# Editing a minibinder against a bacterial STAS domain-containing protein

Target, a bacterial STAS domain-containing protein: MVSITCEEHDGVIVMSVDGEFFLDSIDYAEEMWKKQVAKRPKVIGINCKNIKFVDSSAIGILVKFLHSAMRAHIEMIIYDLSGTILNVFKTAKLGNFFNIMNGKQFEKIYLQQGRRGPHKK

Starting binder, a 92-residue minibinder: SVRPDPRVMRLMIRSLERVKPKVSGEKKKEVEELIEIVKKVAADNFTADDMMKLLLGFHELAEEFPEMKEAWHKFLDALKKFALRKIAAANQ

Co-folded model of the target and the binder:
Amino acid sequence: MVSITCEEHDGVIVMSVDGEFFLDSIDYAEEMWKKQVAKRPKVIGINCKNIKFVDSSAIGILVKFLHSAMRAHIEMIIYDLSGTILNVFKTAKLGNFFNIMNGKQFEKIYLQQGRRGPHKK
Amino acid sequence: SVRPDPRVMRLMIRSLERVKPKVSGEKKKEVEELIEIVKKVAADNFTADDMMKLLLGFHELAEEFPEMKEAWHKFLDALKKFALRKIAAANQ
């Protein structure tokens, strides 16, 4: 069973995926993705930290999301991706298309309000 | 050398061939292009753009033609197995 939650941070949306991602999760994930794209964010981060299991179906859906993000001029970031799926991306030569990082990097670059200079809001 | 499972690659080509007469015009040309890309993947002689086109195009066809879903799922599993075997070979 999978749960997807979305949080907005000033033009950055974080889609957090929790639980087990199988073939039957695809329609739910696509529905959630479309809702976020409709909000016209600058960045969508896909948080993979709490995925307990993911089968190879995630490869297909991530490629589809990337293509969607490119058409919408949205920067898609994947973070804390499992080693199994990451290895597939490297072997399939998809690594240059995806921006993949760890969660601390993502938070520092896209979410960190340690950029306090402009705002104390 | 390490290559994707040839039985799965043949299954993909057969699935695309069965669908080709069920589509017309531009879509038929797309199916023909995907068949050629599968041959490149089977030979471990493909570009990043080839793989992106194959993944997107085959997935869209499998959504439209349920008879292609088995080949699609086996392809994704074959990519995973191919990646595991390539990593194992590189770590010797």
């Amino acid at each position: 069973m999978v749960s997807i939650t979305c949080e907005e941070h000033d033009g950055v949306i974080v889609m957090s995926v929790d639980g087990e991602f199988f073939l039957d999760s695809i329609d739910y994930a696509e529905e959630m993705w479309k809702k976020q794209v409709a909000k016209r964010p600058k960045v969508i981060g896909i948080n993979c930290k709490n995925i307990k299991f993911v089968d190879s179906s995630a490869i297909g859906i991530l490629v589809k999301f990337l293509h969607s993000a490119m058409r919408a001029h949205i920067e898609m970031i994947i973070y804390d991706l499992s080693g199994t799926i990451l290895n597939v991306f490297k072997t399939a030569k998809l690594g240059n298309f995806f921006n993949i990082m760890n969660g601390k990097q993502f938070e520092k670059i896209y979410l960190q309000q340690g950029r306090r200079g402009p705002h104390k809001k | 050398s390490v290559r994707p499972d040839p039985r799965v690659m043949r299954l993909m080509i057969r699935s695309l061939e069965r669908v080709k007469p069920k589509v017309s015009g531009e879509k038929k040309k797309e199916v023909e292009e995907l068949i050629e890309i599968v041959k490149k993947v089977a030979a471990d002689n493909f570009t990043a753009d080839d793989m992106m086109k194959l993944l997107l195009g085959f997935h869209e066809l499998a959504e439209e033609f349920p008879e292609m879903k088995e080949a699609w799922h086996k392809f994704l599993d074959a990519l995973k197995k191919f990646a595991l075997r390539k990593i194992a070979a590189a770590n010797q």

The site was largely helical. It included the target's stretch from Ser56 to His67, a second stretch from Thr84 to Ala92, and a loop bearing Lys93, Leu94 and Phe97. The starting binder met it with helices 3 and 4 and with Phe46, in the loop before helix 3.

All structures and outcomes here were computed, and none was tested by experiment. Each mutant was made from and compared with the best design so far, called the reference.

## Mutant 1

Leu76Lys + Lys80Met + Lys86Phe sharply reduced predicted binding. In binder helix 4, Leu76 had rested against target Ser56 and Ile59, Lys80 against target Thr84 and Val88, and Lys86 against target Thr91. The mutant could not be placed reliably. A charge beside the nonpolar target Ile59 may have been costly, but the three edits could not be separated.

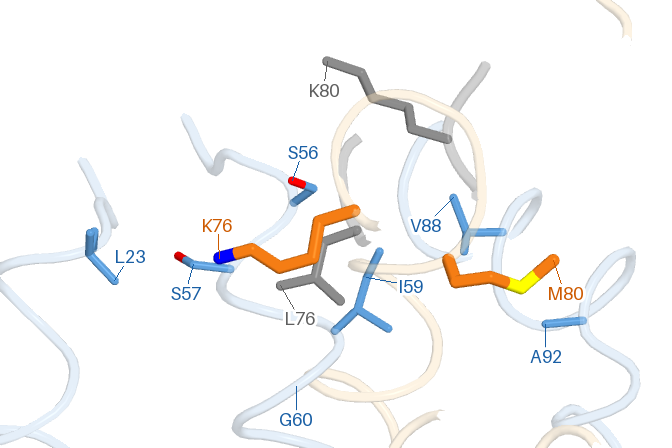
Lys80Met and Leu76Lys, laid onto the earlier pose near target Ser56, Ile59 and Val88, with old side chains gray, new ones orange and target residues blue. The close-ups each come from a single predicted structure, whose polar contacts are dashed; only those that persist from model to model count as bonds in the text.

## Mutant 2

With Ala48Gly + Ala83Arg, predicted binding fell steeply. Binder Ala48, in helix 3, had lain against target Lys93, which glycine only grazed. In helix 4, Arg83 kept alanine's contacts with target Val88 and Thr91 and added Asn87. However, binder Leu76 lost target Ile59 and binder Lys80 lost target Val88, suggesting that the long arginine had displaced the helix.

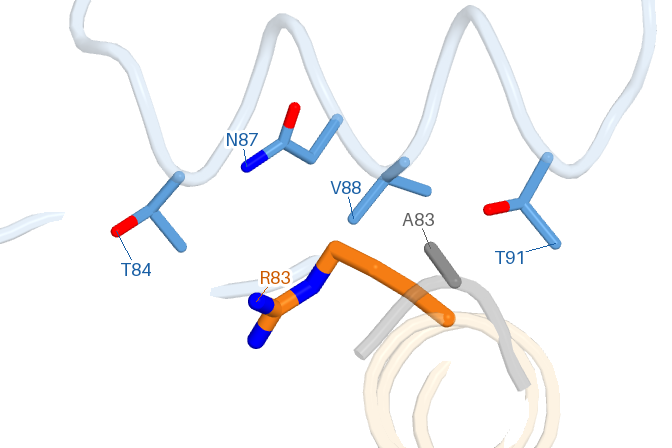
Ala83Arg with target Thr84, Asn87, Val88 and Thr91.

## Mutant 3

Ala48Val + Trp72Met + Leu79Gln greatly reduced predicted binding, and no dependable pose emerged. Valine put a branched side chain where alanine had met target Lys93. Methionine removed the broad ring that had covered target Gly60, and glutamine brought a polar group to a position bordering target Val88. Any of these could have disturbed the fit.

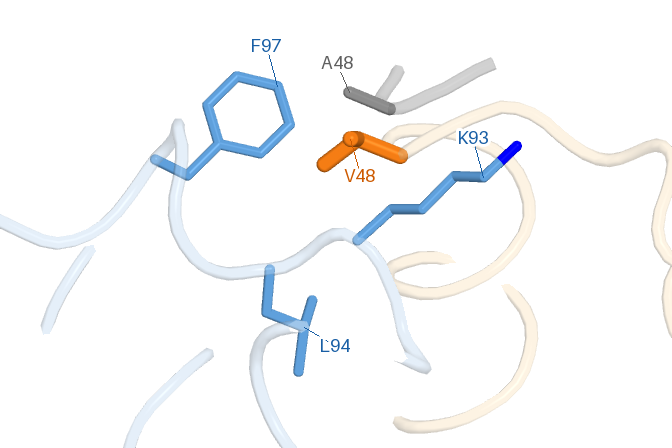
Ala48Val with target Lys93, Leu94 and Phe97.

## Mutant 4

For Leu76Val + Ala83Asn, predicted binding was much reduced. The shorter Val76 still touched target Ser56 but no longer reached Ile59. Asn83 hydrogen-bonded to target Asn87 and Thr91 while giving up Val88, and binder His73 gained a hydrogen bond to target Ser56. The new polar contacts apparently did not make up for the lost nonpolar ones.

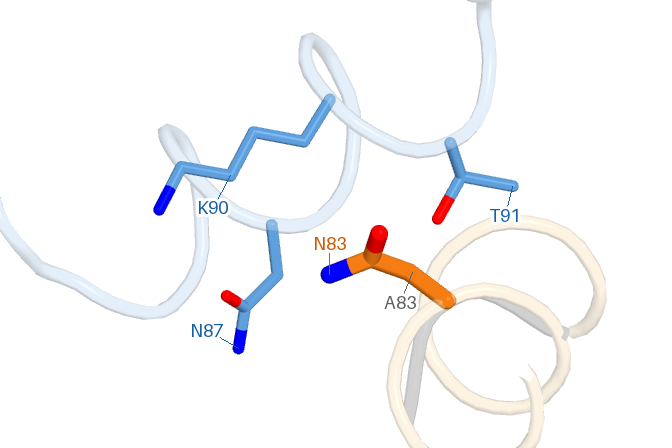
Ala83Asn with target Asn87, Lys90 and Thr91, the old binder laid onto the new pose.

## Mutant 5

Thr47Gln + Leu76Ala also caused a large drop in predicted binding, leaving the binder's position uncertain. Its loop residue Thr47 had only brushed target Lys93. Trimming Leu76 to a methyl group was the likelier cause, since it removed the atoms that had reached target Ile59.

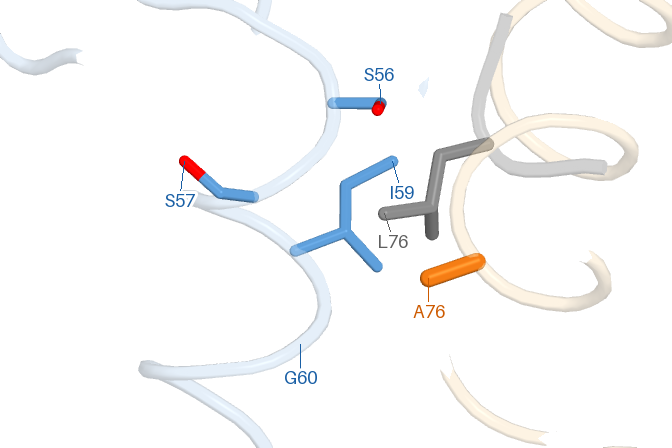
Leu76Ala with target Ser56, Ser57, Ile59 and Gly60.

## Mutant 6

Predicted binding was far lower with Met51Phe + Phe82Pro, which gave no trustworthy pose. Binder Met51 had fitted against target Ala92 and Leu94, where a rigid ring might have adapted less easily. Binder Phe82 had contacted target Thr91. Proline removed that ring and, lacking a backbone NH, probably distorted helix 4.

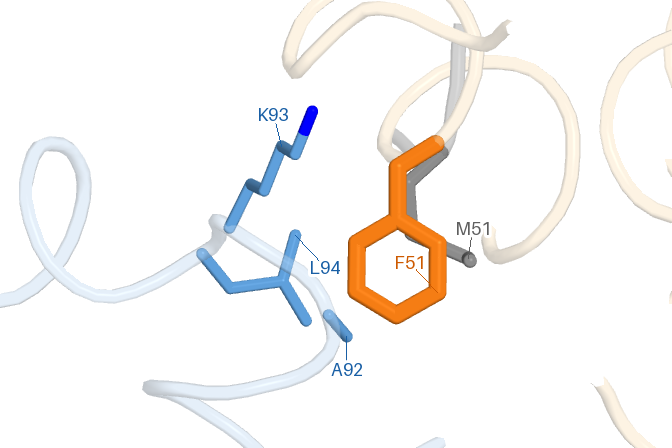
Met51Phe, laid onto the earlier pose, with target Ala92, Lys93 and Leu94.

## Mutant 7

Phe46Leu + Leu79Phe strongly reduced predicted binding. Binder Phe46 had leaned on target Ala92 and Lys93, with a backbone hydrogen bond to the latter, while binder Leu79 had only skimmed target Val88. The mutant had no reliable placement. Both edits preserved hydrophobicity, so shape may have mattered at one or both positions.

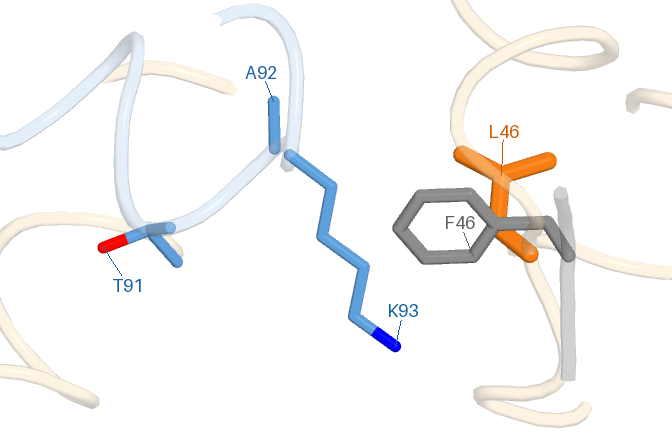
Phe46Leu with target Thr91, Ala92 and Lys93.

## Mutant 8

Glu63Gln + His73Tyr + Ala83Gly reduced predicted binding. Neutralizing binder Glu63 in helix 3 relieved a close approach to the like-charged target Glu30, but broke a salt bridge with target Lys64. Tyr73, in helix 4, kept target Leu23 and added Ile26. Gly83 lost target Val88 and scarcely met Thr91. These losses, and glycine's poor helix propensity, plausibly outweighed the gains.

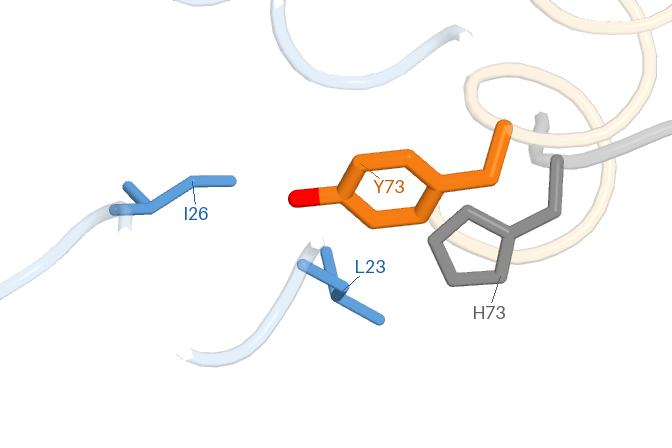
His73Tyr with target Leu23 and Ile26.

## Mutant 9

Leu56Asp + Ile87Leu lowered predicted binding. In helix 3, Leu56 had contacted target Val63 and His67, whereas aspartate kept only His67. In helix 4, Leu87 touched target Asn87 as isoleucine had, and binder Ala83 gained a backbone hydrogen bond to that residue. The short, charged aspartate beside a nonpolar patch was the more probable liability.

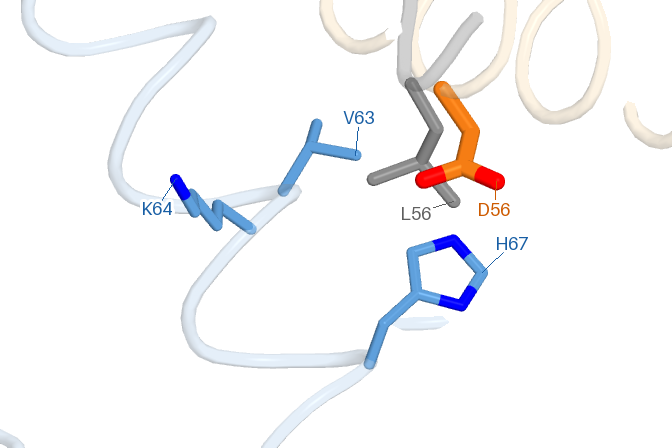
Leu56Asp with target Val63, Lys64 and His67.

## Mutant 10

Ala48Ile + Ala83Glu cut predicted binding severely, and the model found no clear pose. Both binder alanines had sat directly against the target, Ala48 at Lys93 and Ala83 at Val88 and Thr91. Larger side chains may have crowded these spots, and glutamate also brought a charge toward target Val88.

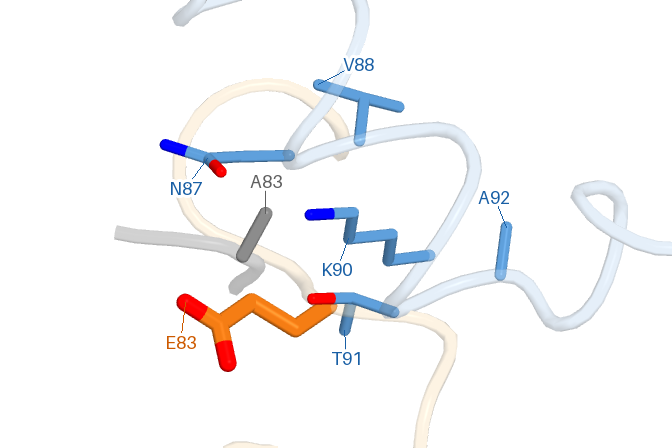
Ala83Glu, laid onto the earlier pose, with target Asn87, Val88, Lys90 and Thr91.

## Mutant 11

With Lys80His + Ala83Pro, predicted binding was heavily reduced and the placement was unresolved. Histidine replaced the flexible chain that had lain along target Thr84 and Val88. Proline probably kinked binder helix 4 just where it crossed target Val88 and Thr91.

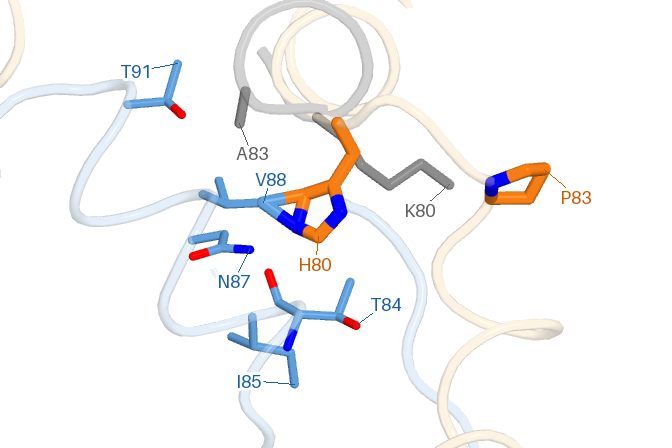
Lys80His and Ala83Pro with target Thr84, Asn87, Val88 and Thr91.

## Mutant 12

Phe46Tyr + Leu76Phe + Ala83Ile produced a large reduction in predicted binding, again without a credible pose. The edits added a hydroxyl near target Ala92 and Lys93, a ring near target Ser56 and Ile59, and a branched chain near target Val88 and Thr91. Enlarging three contact residues at once may have prevented a close approach.

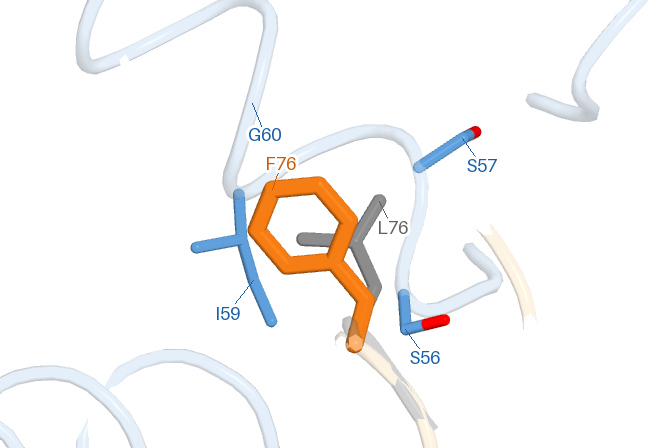
Leu76Phe, laid onto the earlier pose, with target Ser56, Ser57, Ile59 and Gly60.

## Mutant 13

His59Tyr + Ala90Glu improved predicted binding, and this mutant became the reference. In helix 3, His59 had touched only target Lys64, whereas the larger tyrosine ring spanned target Val63, Lys64 and His67. Position 90, in helix 4, had no lasting target contact before or after, so tyrosine was the likelier contributor.

Neighboring contacts shifted too. Binder Leu55 and Leu56 reached target Phe97, and Leu56 also reached target Met70. Binder Phe46 and Met51 left target Ala92, and binder Ala48 left target Lys93.

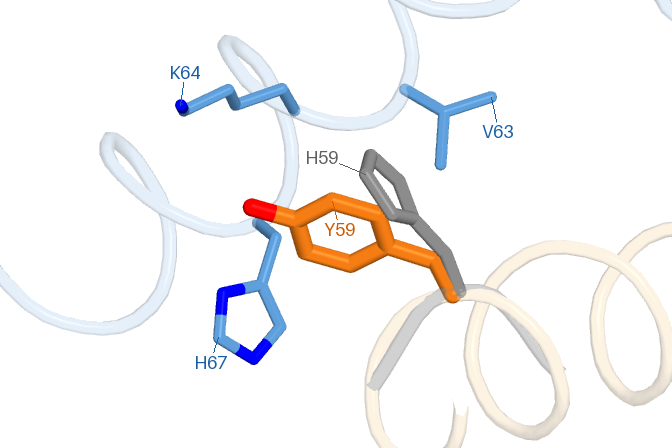
His59Tyr with target Val63, Lys64 and His67, the old binder laid onto the new pose.

## Mutant 14

Lys69Glu + Leu84Arg, both in helix 4, greatly reduced predicted binding. Position 69 stayed clear of the target, but Arg84 lost the contact that leucine had made with target Val88. The recent gains at target Met70 and Phe97 vanished, and the older contacts at target Ala92 and Lys93 returned. Losing a nonpolar support may have let the binder slip back.

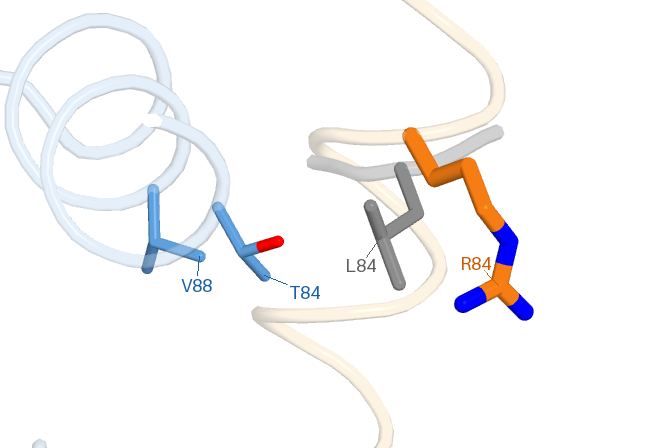
Leu84Arg with target Thr84 and Val88.

## Mutant 15

Predicted binding improved with Asp49Glu + Met52Arg + Phe82Trp, and all three edits were carried forward. In helix 3, position 49 made no persistent contact, and Arg52 lay against target Phe97 as methionine had. Arginine can suit an aromatic partner through its long chain and flat cationic tip.

Binder Phe82 had lost steady contact in the reference, but the larger tryptophan reached target Thr91 and Ala92. This may have helped, although binder Leu55 lost target Val63 and binder Leu76 lost target Ile59.

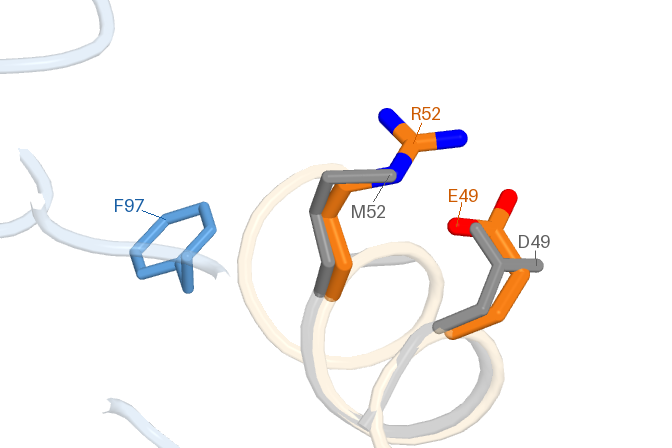
Met52Arg and Asp49Glu with target Phe97.

## Mutant 16

Tyr59Asp + Trp82Tyr sharply reduced predicted binding and left no well-defined pose. Aspartate removed the ring that had covered target Val63, Lys64 and His67, while tyrosine offered a smaller ring toward target Thr91 and Ala92. Both binder helices thus probably lost contact surface.

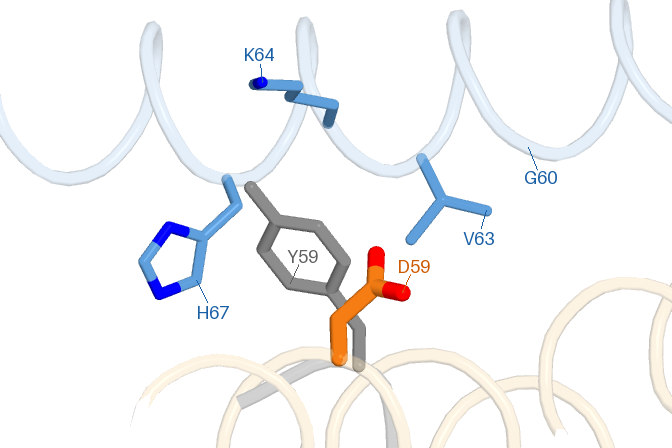
Tyr59Asp, laid onto the earlier pose, with target Gly60, Val63, Lys64 and His67.

## Mutant 17

For Tyr59Asp + Leu79Trp, the fall in predicted binding was again large. Asp59 touched target Val63 and hydrogen-bonded to His67, but lost Lys64. Trp79 kept leucine's contact with target Ala92, hydrogen-bonded to its backbone and reached target Leu94.

Meanwhile, binder Met51 lost target Leu94, and hydrogen bonds disappeared between binder Phe46 and target Lys93 and between binder Glu60 and target His67. Tryptophan may have displaced existing contacts, although Asp59, shared with the previous mutant, was also suspect.

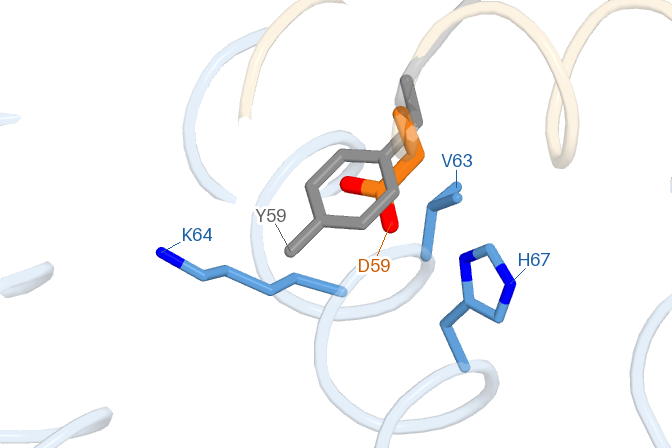
Tyr59Asp with target Val63, Lys64 and His67.

## Mutant 18

Pro4Ile + Lys80Leu improved predicted binding and gave a new reference. Position 4, in an N-terminal loop, made no steady target contact with either residue. Binder Lys80 had by now been hydrogen-bonding to the backbone of target Val54 and touching Asp55. Leucine gave up that bond but nestled among target Asp55, Ser56, Ile59 and Val88. Covering the last two, both nonpolar, probably explained the gain, even though binder Trp82 lost target Ala92.

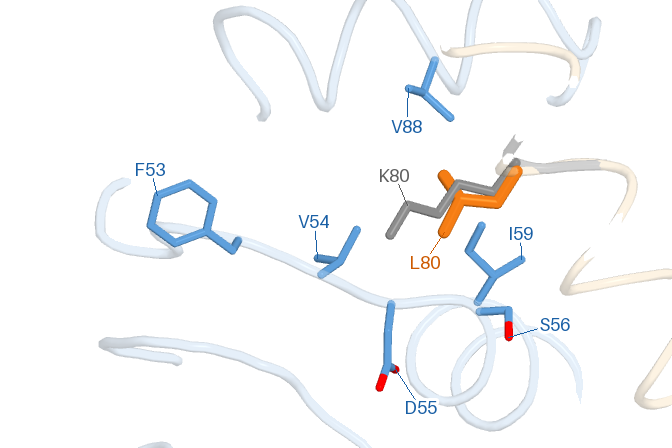
Lys80Leu with target Val54, Asp55, Ser56, Ile59 and Val88.

## Mutant 19

Tyr59Phe + Leu80Lys + Lys86Asn greatly reduced predicted binding. Phe59 retained tyrosine's contacts with target Val63, Lys64 and His67. Lys80 regained the hydrogen bond to target Val54 but lost Ile59 and Val88, and the shorter Asn86 hardly reached target Thr91. Binder contacts with target Lys93, Leu94 and Asn96 also weakened or disappeared. The result was consistent with a preference for leucine at position 80, though the other edits may have contributed.

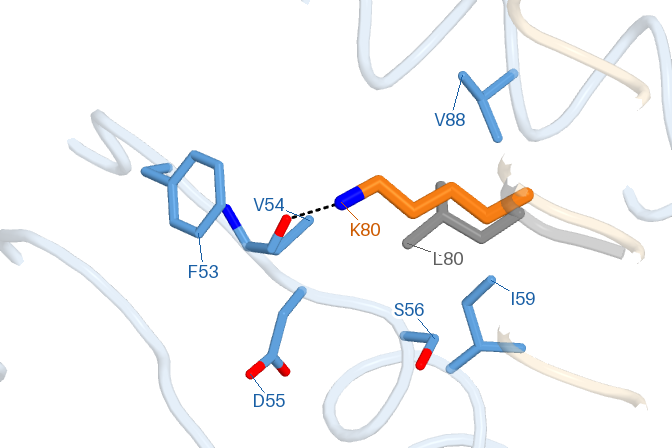
Leu80Lys with target Val54, Asp55, Ser56, Ile59 and Val88.

## The best design

Mutant 18 was best overall, carrying Pro4Ile + Asp49Glu + Met52Arg + His59Tyr + Lys80Leu + Phe82Trp + Ala90Glu. Its predicted binding was greatly improved over the start, and its interface was modelled with confidence.

Final sequence: SVRIDPRVMRLMIRSLERVKPKVSGEKKKEVEELIEIVKKVAADNFTAEDMRKLLLGFYELAEEFPEMKEAWHKFLDALLKWALRKIAAENQ

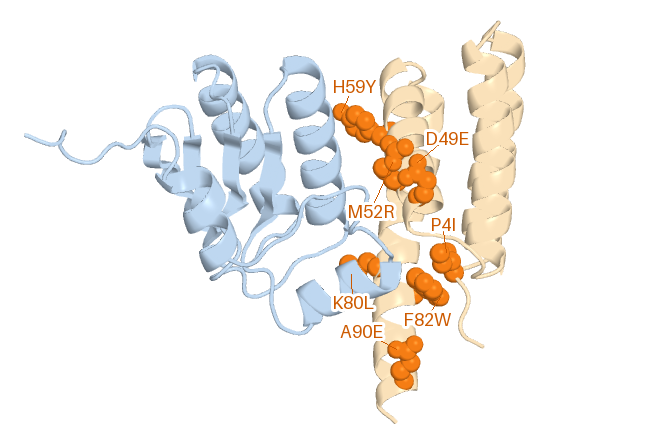
The whole final complex, with the target pale blue, the binder pale orange and side chains that differ from the start as orange spheres.

## What the predictions favored

The predictions favored close, mostly nonpolar packing from both binder helices, although no edit was tested alone. On helix 3, they favored an aromatic ring at position 59, preferably tyrosine, across target Val63, Lys64 and His67, with Glu60 hydrogen-bonding to target His67. Binder Arg52, Leu55 and Leu56 surrounded target Phe97, and Met51 met target Leu94. In the preceding loop, binder Phe46 held target Lys93.

On helix 4, they favored leucine at position 80 against target Ile59 and Val88. Binder Ala83, Leu84 and Ile87 completed the cover of target Val88, while binder Trp82 and Lys86 lay against target Thr91. Alanine was best retained at binder positions 48 and 83, and leucine at 76 and 79, since every mutant that replaced them fared worse, even though Leu76 was not a steady contact in the final model.

The changes to avoid were aspartate at binder positions 56 or 59, arginine at 84, proline within helix 4, and extra bulk where alanine already fitted. New hydrogen bonds did not rescue predicted binding in mutants that lost nonpolar packing.